# An antibody against the helices of tubulin-specific chaperone A

An arginine stands partway along a helix of arthropod tubulin-specific chaperone A, with greasy isoleucines to one side and charged residues to the other. It lies in the middle of the surface covered by the antibody Fv examined here. Every structure and binding outcome that follows comes from computation, not measurement.

Target sequence: MADARIRQLKIKTGIVKRLTKEKSVYEKEVEVEKERMAKMKDTGKDEHTLKRQEEVIQDTAQMVPHCQKGILAAYNDLKEVLESVPDLAEKEDRACQI

Starting antibody: VH: QVQLVQSGAEVKKPGSSVKVSCKASGYTFYHYPTSWVRQAPGQGLEYLGYIPPVLDETNYNEKFKGRVTITADKSTSTAYMELSSLRSEDTAVYYCARLEHELIMMWGLDVWGQGTMVTVSS VL: DVVMTQSPLSLPVTLGQPASISCRSSQSLLFTDGNNYLNWFQQRPGQSPRRLIYKASNRASGVPDRFSGSGSGTDFTLKISRVEAEDVGVYYCMQSFEEILTFGQGTKLEIK

Backbone model:
């Protein structure tokens, strides 16, 4: 029989882990797309192709702050769940592990 | 318009594989996970799994682990589901559906494809 | 896995009368943000499912106000205040609390 609060902690931890991975991937993708644009400029691609590539870069780049916002929200909520544990001994043990 | 359009019906023999496509339009495909759900004739809905396209890491229903492969192609905005070692009980309509993208965990199937009938018979 | 149990599985209703469908989950769907991650879908004959209700009580866009959802924790209800001929179909609850989504068995609504 799992404690409902432990289940909530596992879910919140998973959210933080997922969004942290997603943020890292989006950051890497922005760099890959910028390199792609540099190659397009070097090979003389037309203005419409370059503009479309810039839109791809911007669309991907905006996901980085979105992920960060979600990470912070999930992390703050995780802290609140941990602090709401009713046993003082459990609360003390949790604080030592943070 | 947000839309998911699936590939056409398939008739397959037992032991073979099927690959269903799901093309997205009207939204940024890479920013939303795509799920797959099936429905055997006269039966309920059964979840196969999903792919978060940015992570390229799939989550599968354990019932289908080892037989199902879910992939995504960013360049064509298309998700795929492949089911191998087909059996007659795999006869079903296969749906793709978009998982709703939120800052916190908010998983909903807000947009559905039209479905793809897969018939497994000898 | 979270098990979703619907009742009734078959629901004959007189046109213009109310209908009520129950859904129970094996685990609480109430998250720490105060939301219940429970969804309702309608599947008309020969069609794809469509979402009616999300987060237990919010109507999806374009869904008539005769559809309403309620409940919290493990017990949820979908109500149709006045059944119309177009409401014939199968209704599914689905939990979106955990990553592997699970559906109820479905409730077939028929006009008697």

That arginine is Arg18. Target residues carry no prefix, while H: and L: mark the antibody's heavy and light chains, each numbered sequentially. Every variant makes one replacement in the current lead, the best design so far, and is compared with it.

## The two flanks: Arg7 and Lys21

L:S28A removes the hydroxyl from a CDR-L1 serine whose backbone hydrogen-bonds to Arg7. As a result, predicted affinity holds. The alanine only grazes Arg7, and L:Thr32 loses its hydrogen bond to Asp77, so neither bond seems essential. The starting design remains the lead.

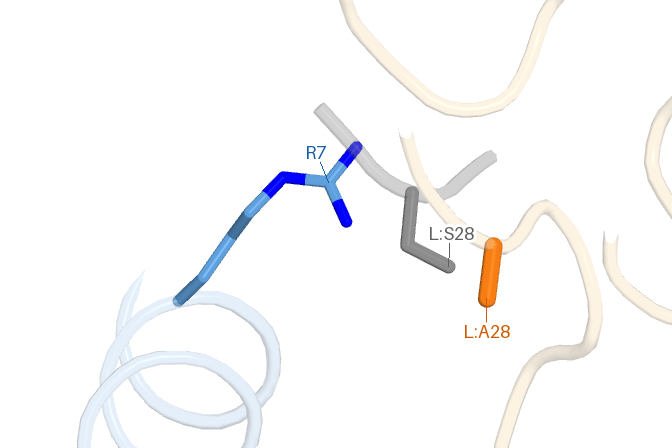
L:S28A beside Arg7, with the old side chain in gray, the new one in orange and the target in blue. Throughout, dashed lines are the polar contacts of just the one model drawn; some don't hold up in repeat predictions, and the text doesn't count them.

H:L55Y puts an aromatic ring in place of a CDR-H2 leucine that rests against Lys21 and Glu22. The variant's modelled binding is judged equivalent to the lead's, and leucine stays. Tyrosine covers the same residues, and new hydrogen bonds, from H:Tyr30 to Thr60 and from the H:Ile104 backbone to Arg18, bring no evident benefit.

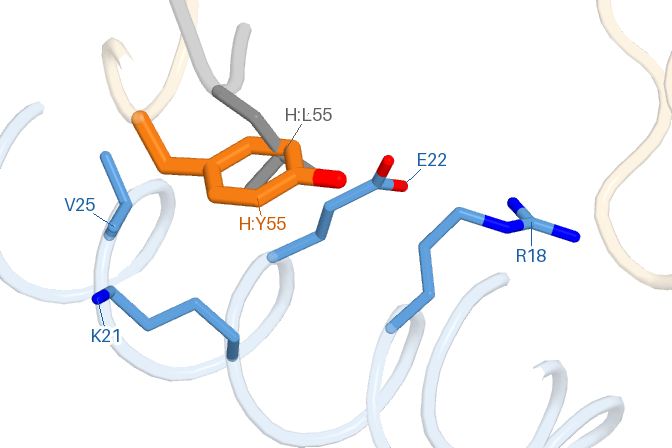
H:L55Y with Arg18, Lys21, Glu22 and Val25.

H:L55M swaps the same leucine for a flexible methionine. On this prediction, binding would be no different, so the lead stands. Methionine makes no lasting contact with the target, while the H:Ile104 backbone again bonds to Arg18. Close packing at position 55 appears optional.

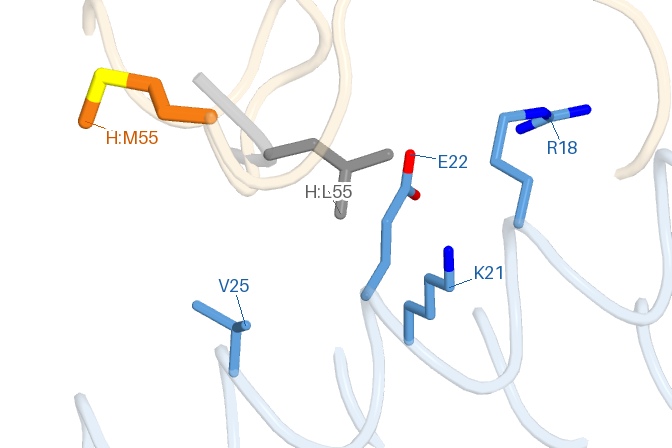
H:L55M with Arg18, Lys21, Glu22 and Val25.

L:E98Q neutralizes a CDR-L3 glutamate that forms a salt bridge with Arg7. The model suggests the antibody may well bind just as before, and glutamate stays. Glutamine lets go of the target, L:Ser28 and L:Phe97 also release Arg7, and L:Thr32 loses Asp77. A new hydrogen bond from H:His101 to His66 may partly compensate.

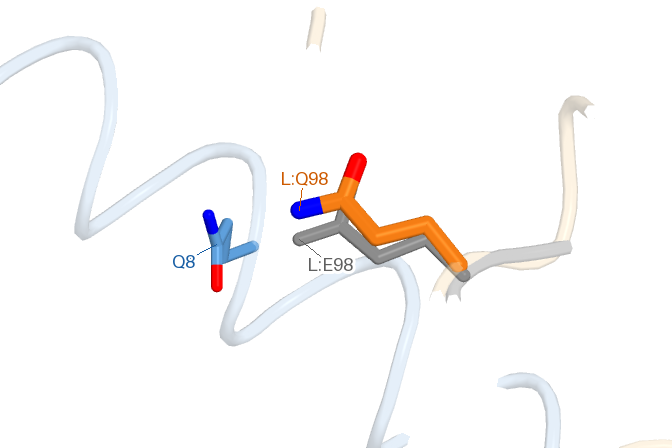
L:E98Q near Gln8, with the old antibody laid onto the new pose.

## The middle of the helix: Arg18 and Glu22

H:P52R places a long, positive side chain in CDR-H2, where proline has no steady contact with the target. The predicted effect on binding is strongly favorable, and this variant becomes the current lead. H:Arg52 lies against Arg18 and forms a salt bridge with Glu22, while H:His101 settles against His66.

Two arginines side by side might be expected to repel, but their flat guanidinium groups can stack, especially with an acid nearby. The gain plausibly comes from reaching a surface that proline leaves untouched.

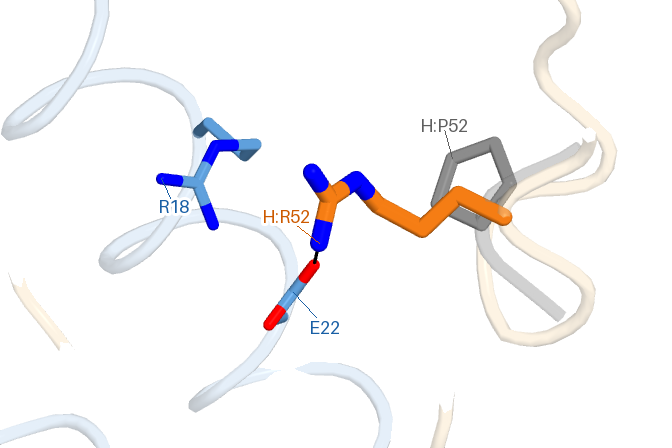
H:P52R with Arg18 and Glu22.

H:I104G removes a CDR-H3 side chain that, in the current lead, only brushes Ile15 and Arg18. Compared with that lead, the variant shows a gain in predicted affinity and is carried forward. The glycine backbone hydrogen-bonds to Arg18, H:Met105 meets Ile15, and L:Glu99 forms a salt bridge with Arg18.

Glycine's small size and backbone freedom probably let the loop fit the helix better. The gain comes even though H:His101 and H:Leu103 leave His66 and H:Arg52 loses its bridge to Glu22.

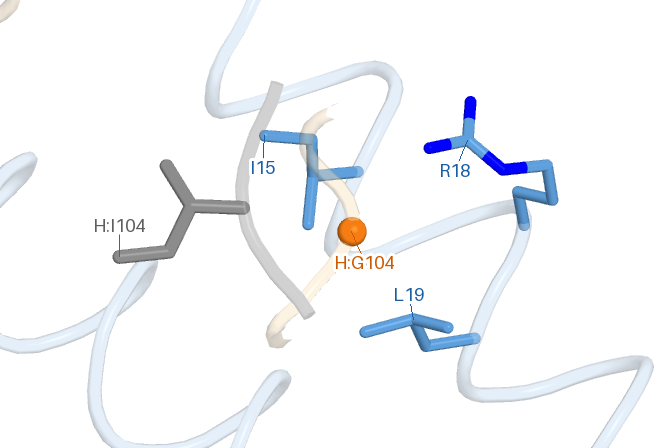
H:I104G with Ile15, Arg18 and Leu19, the old antibody laid onto the new pose.

L:E99W replaces the CDR-L3 glutamate now paired with Arg18 by a bulky tryptophan. As a result, computed affinity decreases, and the replacement is dropped. Tryptophan finds no stable partner on the target. Lost charge pairing or added bulk may be responsible, and neither the restored bridge from H:Arg52 to Glu22 nor a new contact between H:Leu55 and Arg18 makes up for it.

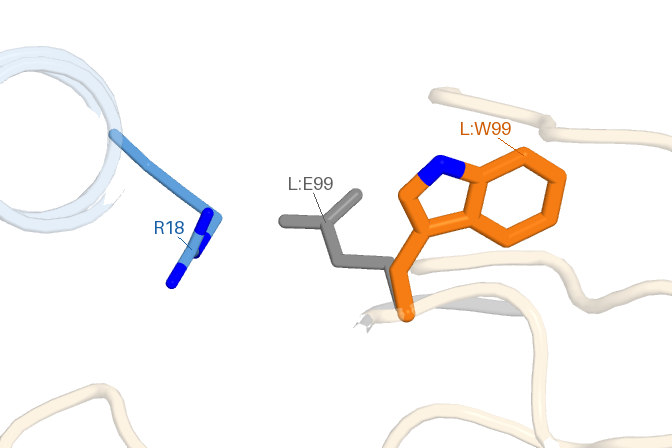
L:E99W beside Arg18.

## The packing surfaces around Ile11 and Val25

L:Q27L changes a CDR-L1 glutamine that both lies against Arg7 and hydrogen-bonds to it. Set against the current lead, its predicted binding is judged equivalent, so glutamine stays. Leucine keeps the packing without the bond, which suggests that the bond adds little.

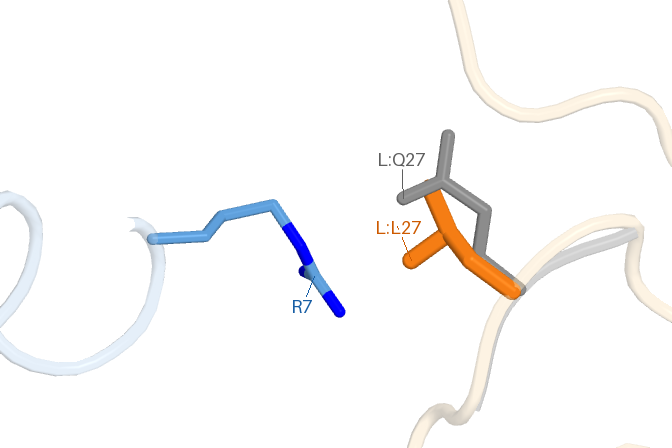
L:Q27L beside Arg7.

L:F97Y adds a hydroxyl to a CDR-L3 ring that touches Arg7 and Ile11. On this prediction, it would make no difference to binding, and it is not kept. Tyrosine holds Ile11 and hydrogen-bonds to Gln8, but neither it nor L:Gln27 now packs against Arg7. This looks like an even trade.

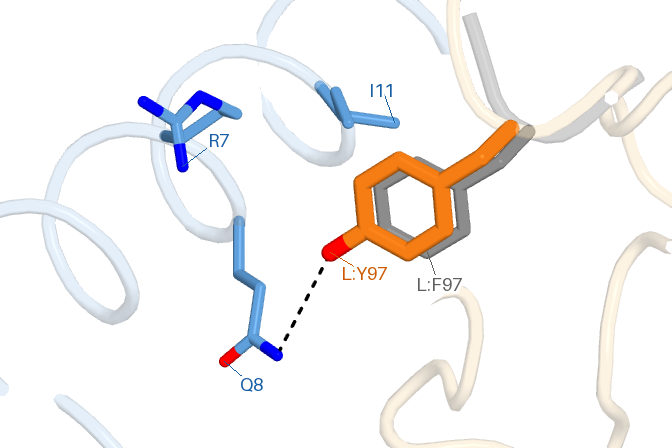
L:F97Y with Arg7, Gln8 and Ile11.

H:V54I enlarges a CDR-H2 valine nestled among Glu22, Val25 and Tyr26. With isoleucine, the antibody is expected to bind much as before, leaving the lead unchanged. The same residues are covered, and H:His31 picks up Thr60. The patch apparently has room for an extra carbon without rewarding it.

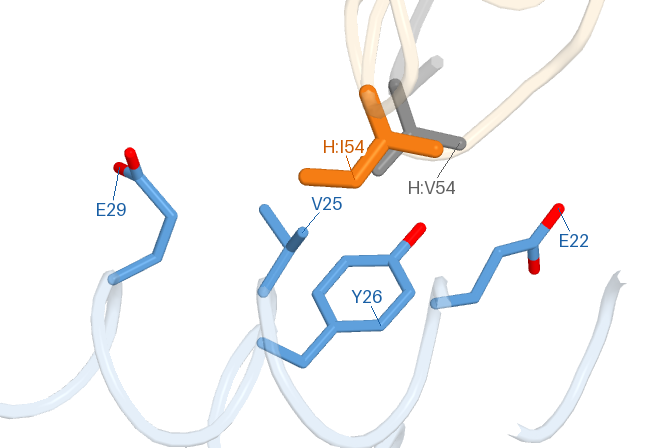
H:V54I with Glu22, Val25, Tyr26 and Glu29.

L:F31L takes the ring from a CDR-L1 residue that spans Gln8, Ile11 and Lys12. The computed effect on binding is neutral, and phenylalanine stays. Leucine retains Ile11 and Lys12, while L:Thr32 gives up Lys12 and gains a backbone hydrogen bond to Gln8. An aromatic side chain seems unnecessary here.

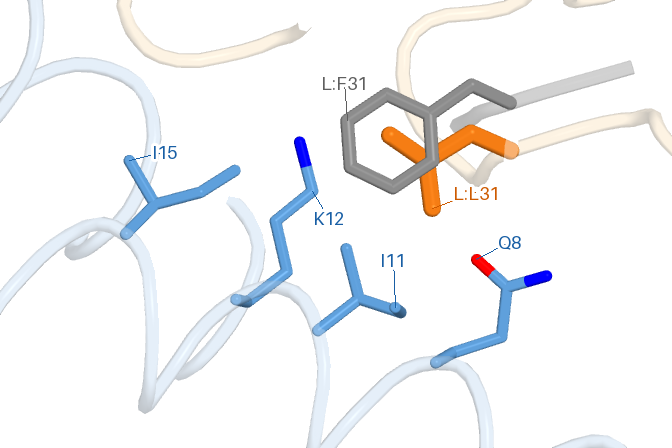
L:F31L with Gln8, Ile11, Lys12 and Ile15.

L:F31I replaces the same phenylalanine with a side chain that branches closer to the backbone. In comparison to the current lead, it shows no change in predicted affinity and is set aside. Isoleucine only skims Gln8, Ile11 and Lys12, and L:Thr32 makes the same trade as before. Farther away, H:Thr28 meets Asp59 and H:Tyr30 stops packing against Glu29. Even loose contact at L:31 appears tolerable.

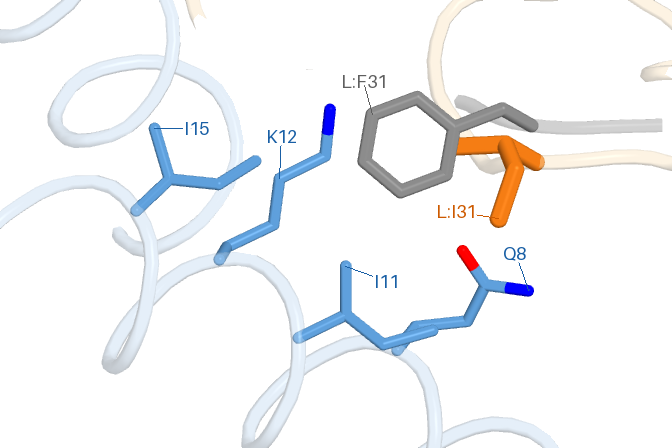
L:F31I with Gln8, Ile11, Lys12 and Ile15.

## The heavy-chain loops

H:L55K brings a positive charge to the leucine position beside Lys21 and Glu22. As a result, predicted affinity falls sharply, and the lead keeps leucine. The new lysine touches Lys21 and Val25. H:Glu57 loses its salt bridge to Lys21 and ends up near the like-charged Glu22, although H:Arg52 regains its own bridge to Glu22.

Tyrosine and methionine are both tolerated here in the starting design, so the likely problem is charge, which seems to upset the neighboring ion pairs.

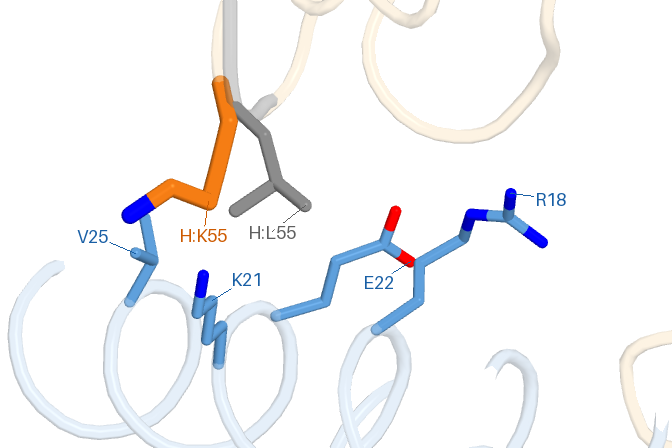
H:L55K with Arg18, Lys21, Glu22 and Val25.

H:W107T shrinks a CDR-H3 tryptophan that touches Arg18 in the starting design but has no steady target contact in the current lead. The variant's modelled binding is judged better, and it takes the lead. Threonine makes no steady contact either, and L:Glu99 loses its bridge to Arg18, so the contacts do not explain the gain. That bridge is apparently dispensable, which makes it an incomplete explanation for L:E99W.

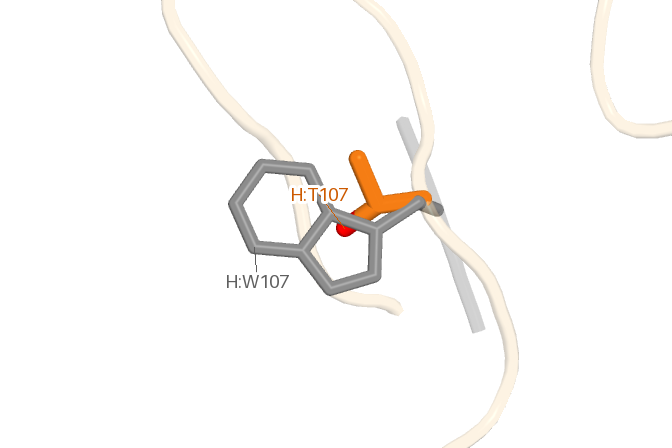
H:W107T, with no target residue close enough to be drawn.

H:R52Y substitutes a neutral ring for the arginine lying against Arg18. On this prediction, binding would be far weaker, so arginine stays. Tyrosine packs against Glu22 and hydrogen-bonds to it, while H:Tyr50, H:Leu55 and H:Glu57 take up contacts with Arg18. Meanwhile H:Glu57 loses Lys21, H:Val54 loses Glu22 and H:His31 loses Asp59. Arginine may hold the heavy chain in an arrangement that neither proline nor tyrosine supports.

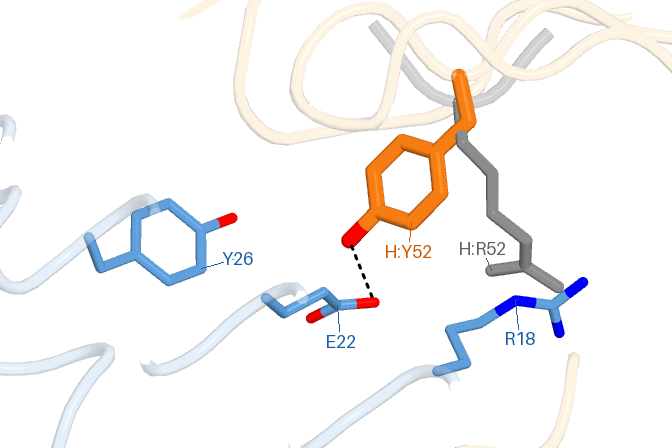
H:R52Y with Arg18, Glu22 and Tyr26.

## The whole interface

The best design of the series carries H:P52R, H:I104G and H:W107T. It is predicted to bind far better than the start, and its interface is modelled with confidence.

Final antibody: VH: QVQLVQSGAEVKKPGSSVKVSCKASGYTFYHYPTSWVRQAPGQGLEYLGYIRPVLDETNYNEKFKGRVTITADKSTSTAYMELSSLRSEDTAVYYCARLEHELGMMTGLDVWGQGTMVTVSS VL: DVVMTQSPLSLPVTLGQPASISCRSSQSLLFTDGNNYLNWFQQRPGQSPRRLIYKASNRASGVPDRFSGSGSGTDFTLKISRVEAEDVGVYYCMQSFEEILTFGQGTKLEIK

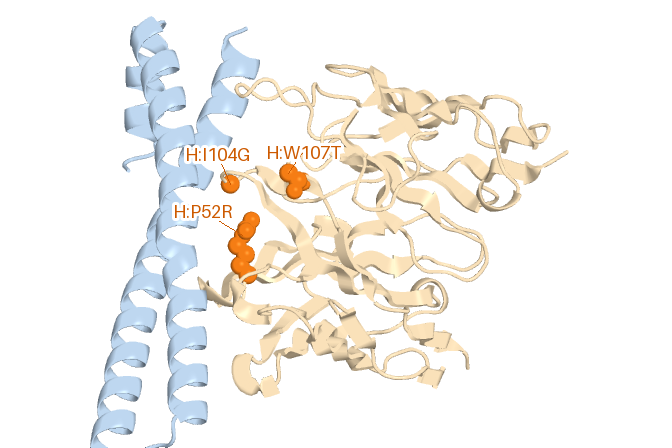
The final complex, with the target in pale blue, the antibody in pale orange and the side chains that differ from the start as orange spheres.

The predictions favor a binder organized around Arg18, with an arginine at H:52 lying against it and a glycine at H:104 offering a backbone hydrogen bond. Next door, hydrophobic H:Met105 covers Ile15. At H:107, small threonine is preferred to tryptophan, even without a target contact.

Toward Lys21 and Val25, they favor an uncharged side chain at H:55 and accept valine or isoleucine at H:54. An acid at H:57 paired with Lys21 looks worth preserving, since both large predicted losses break that pair, though no variant tests it directly. The light chain covers Arg7, Gln8, Ile11 and Lys12, and tolerates each single replacement tried against that patch.

The replacements to avoid, on these predictions, are lysine at H:55, tryptophan at L:99, and tyrosine or proline in place of the arginine at H:52.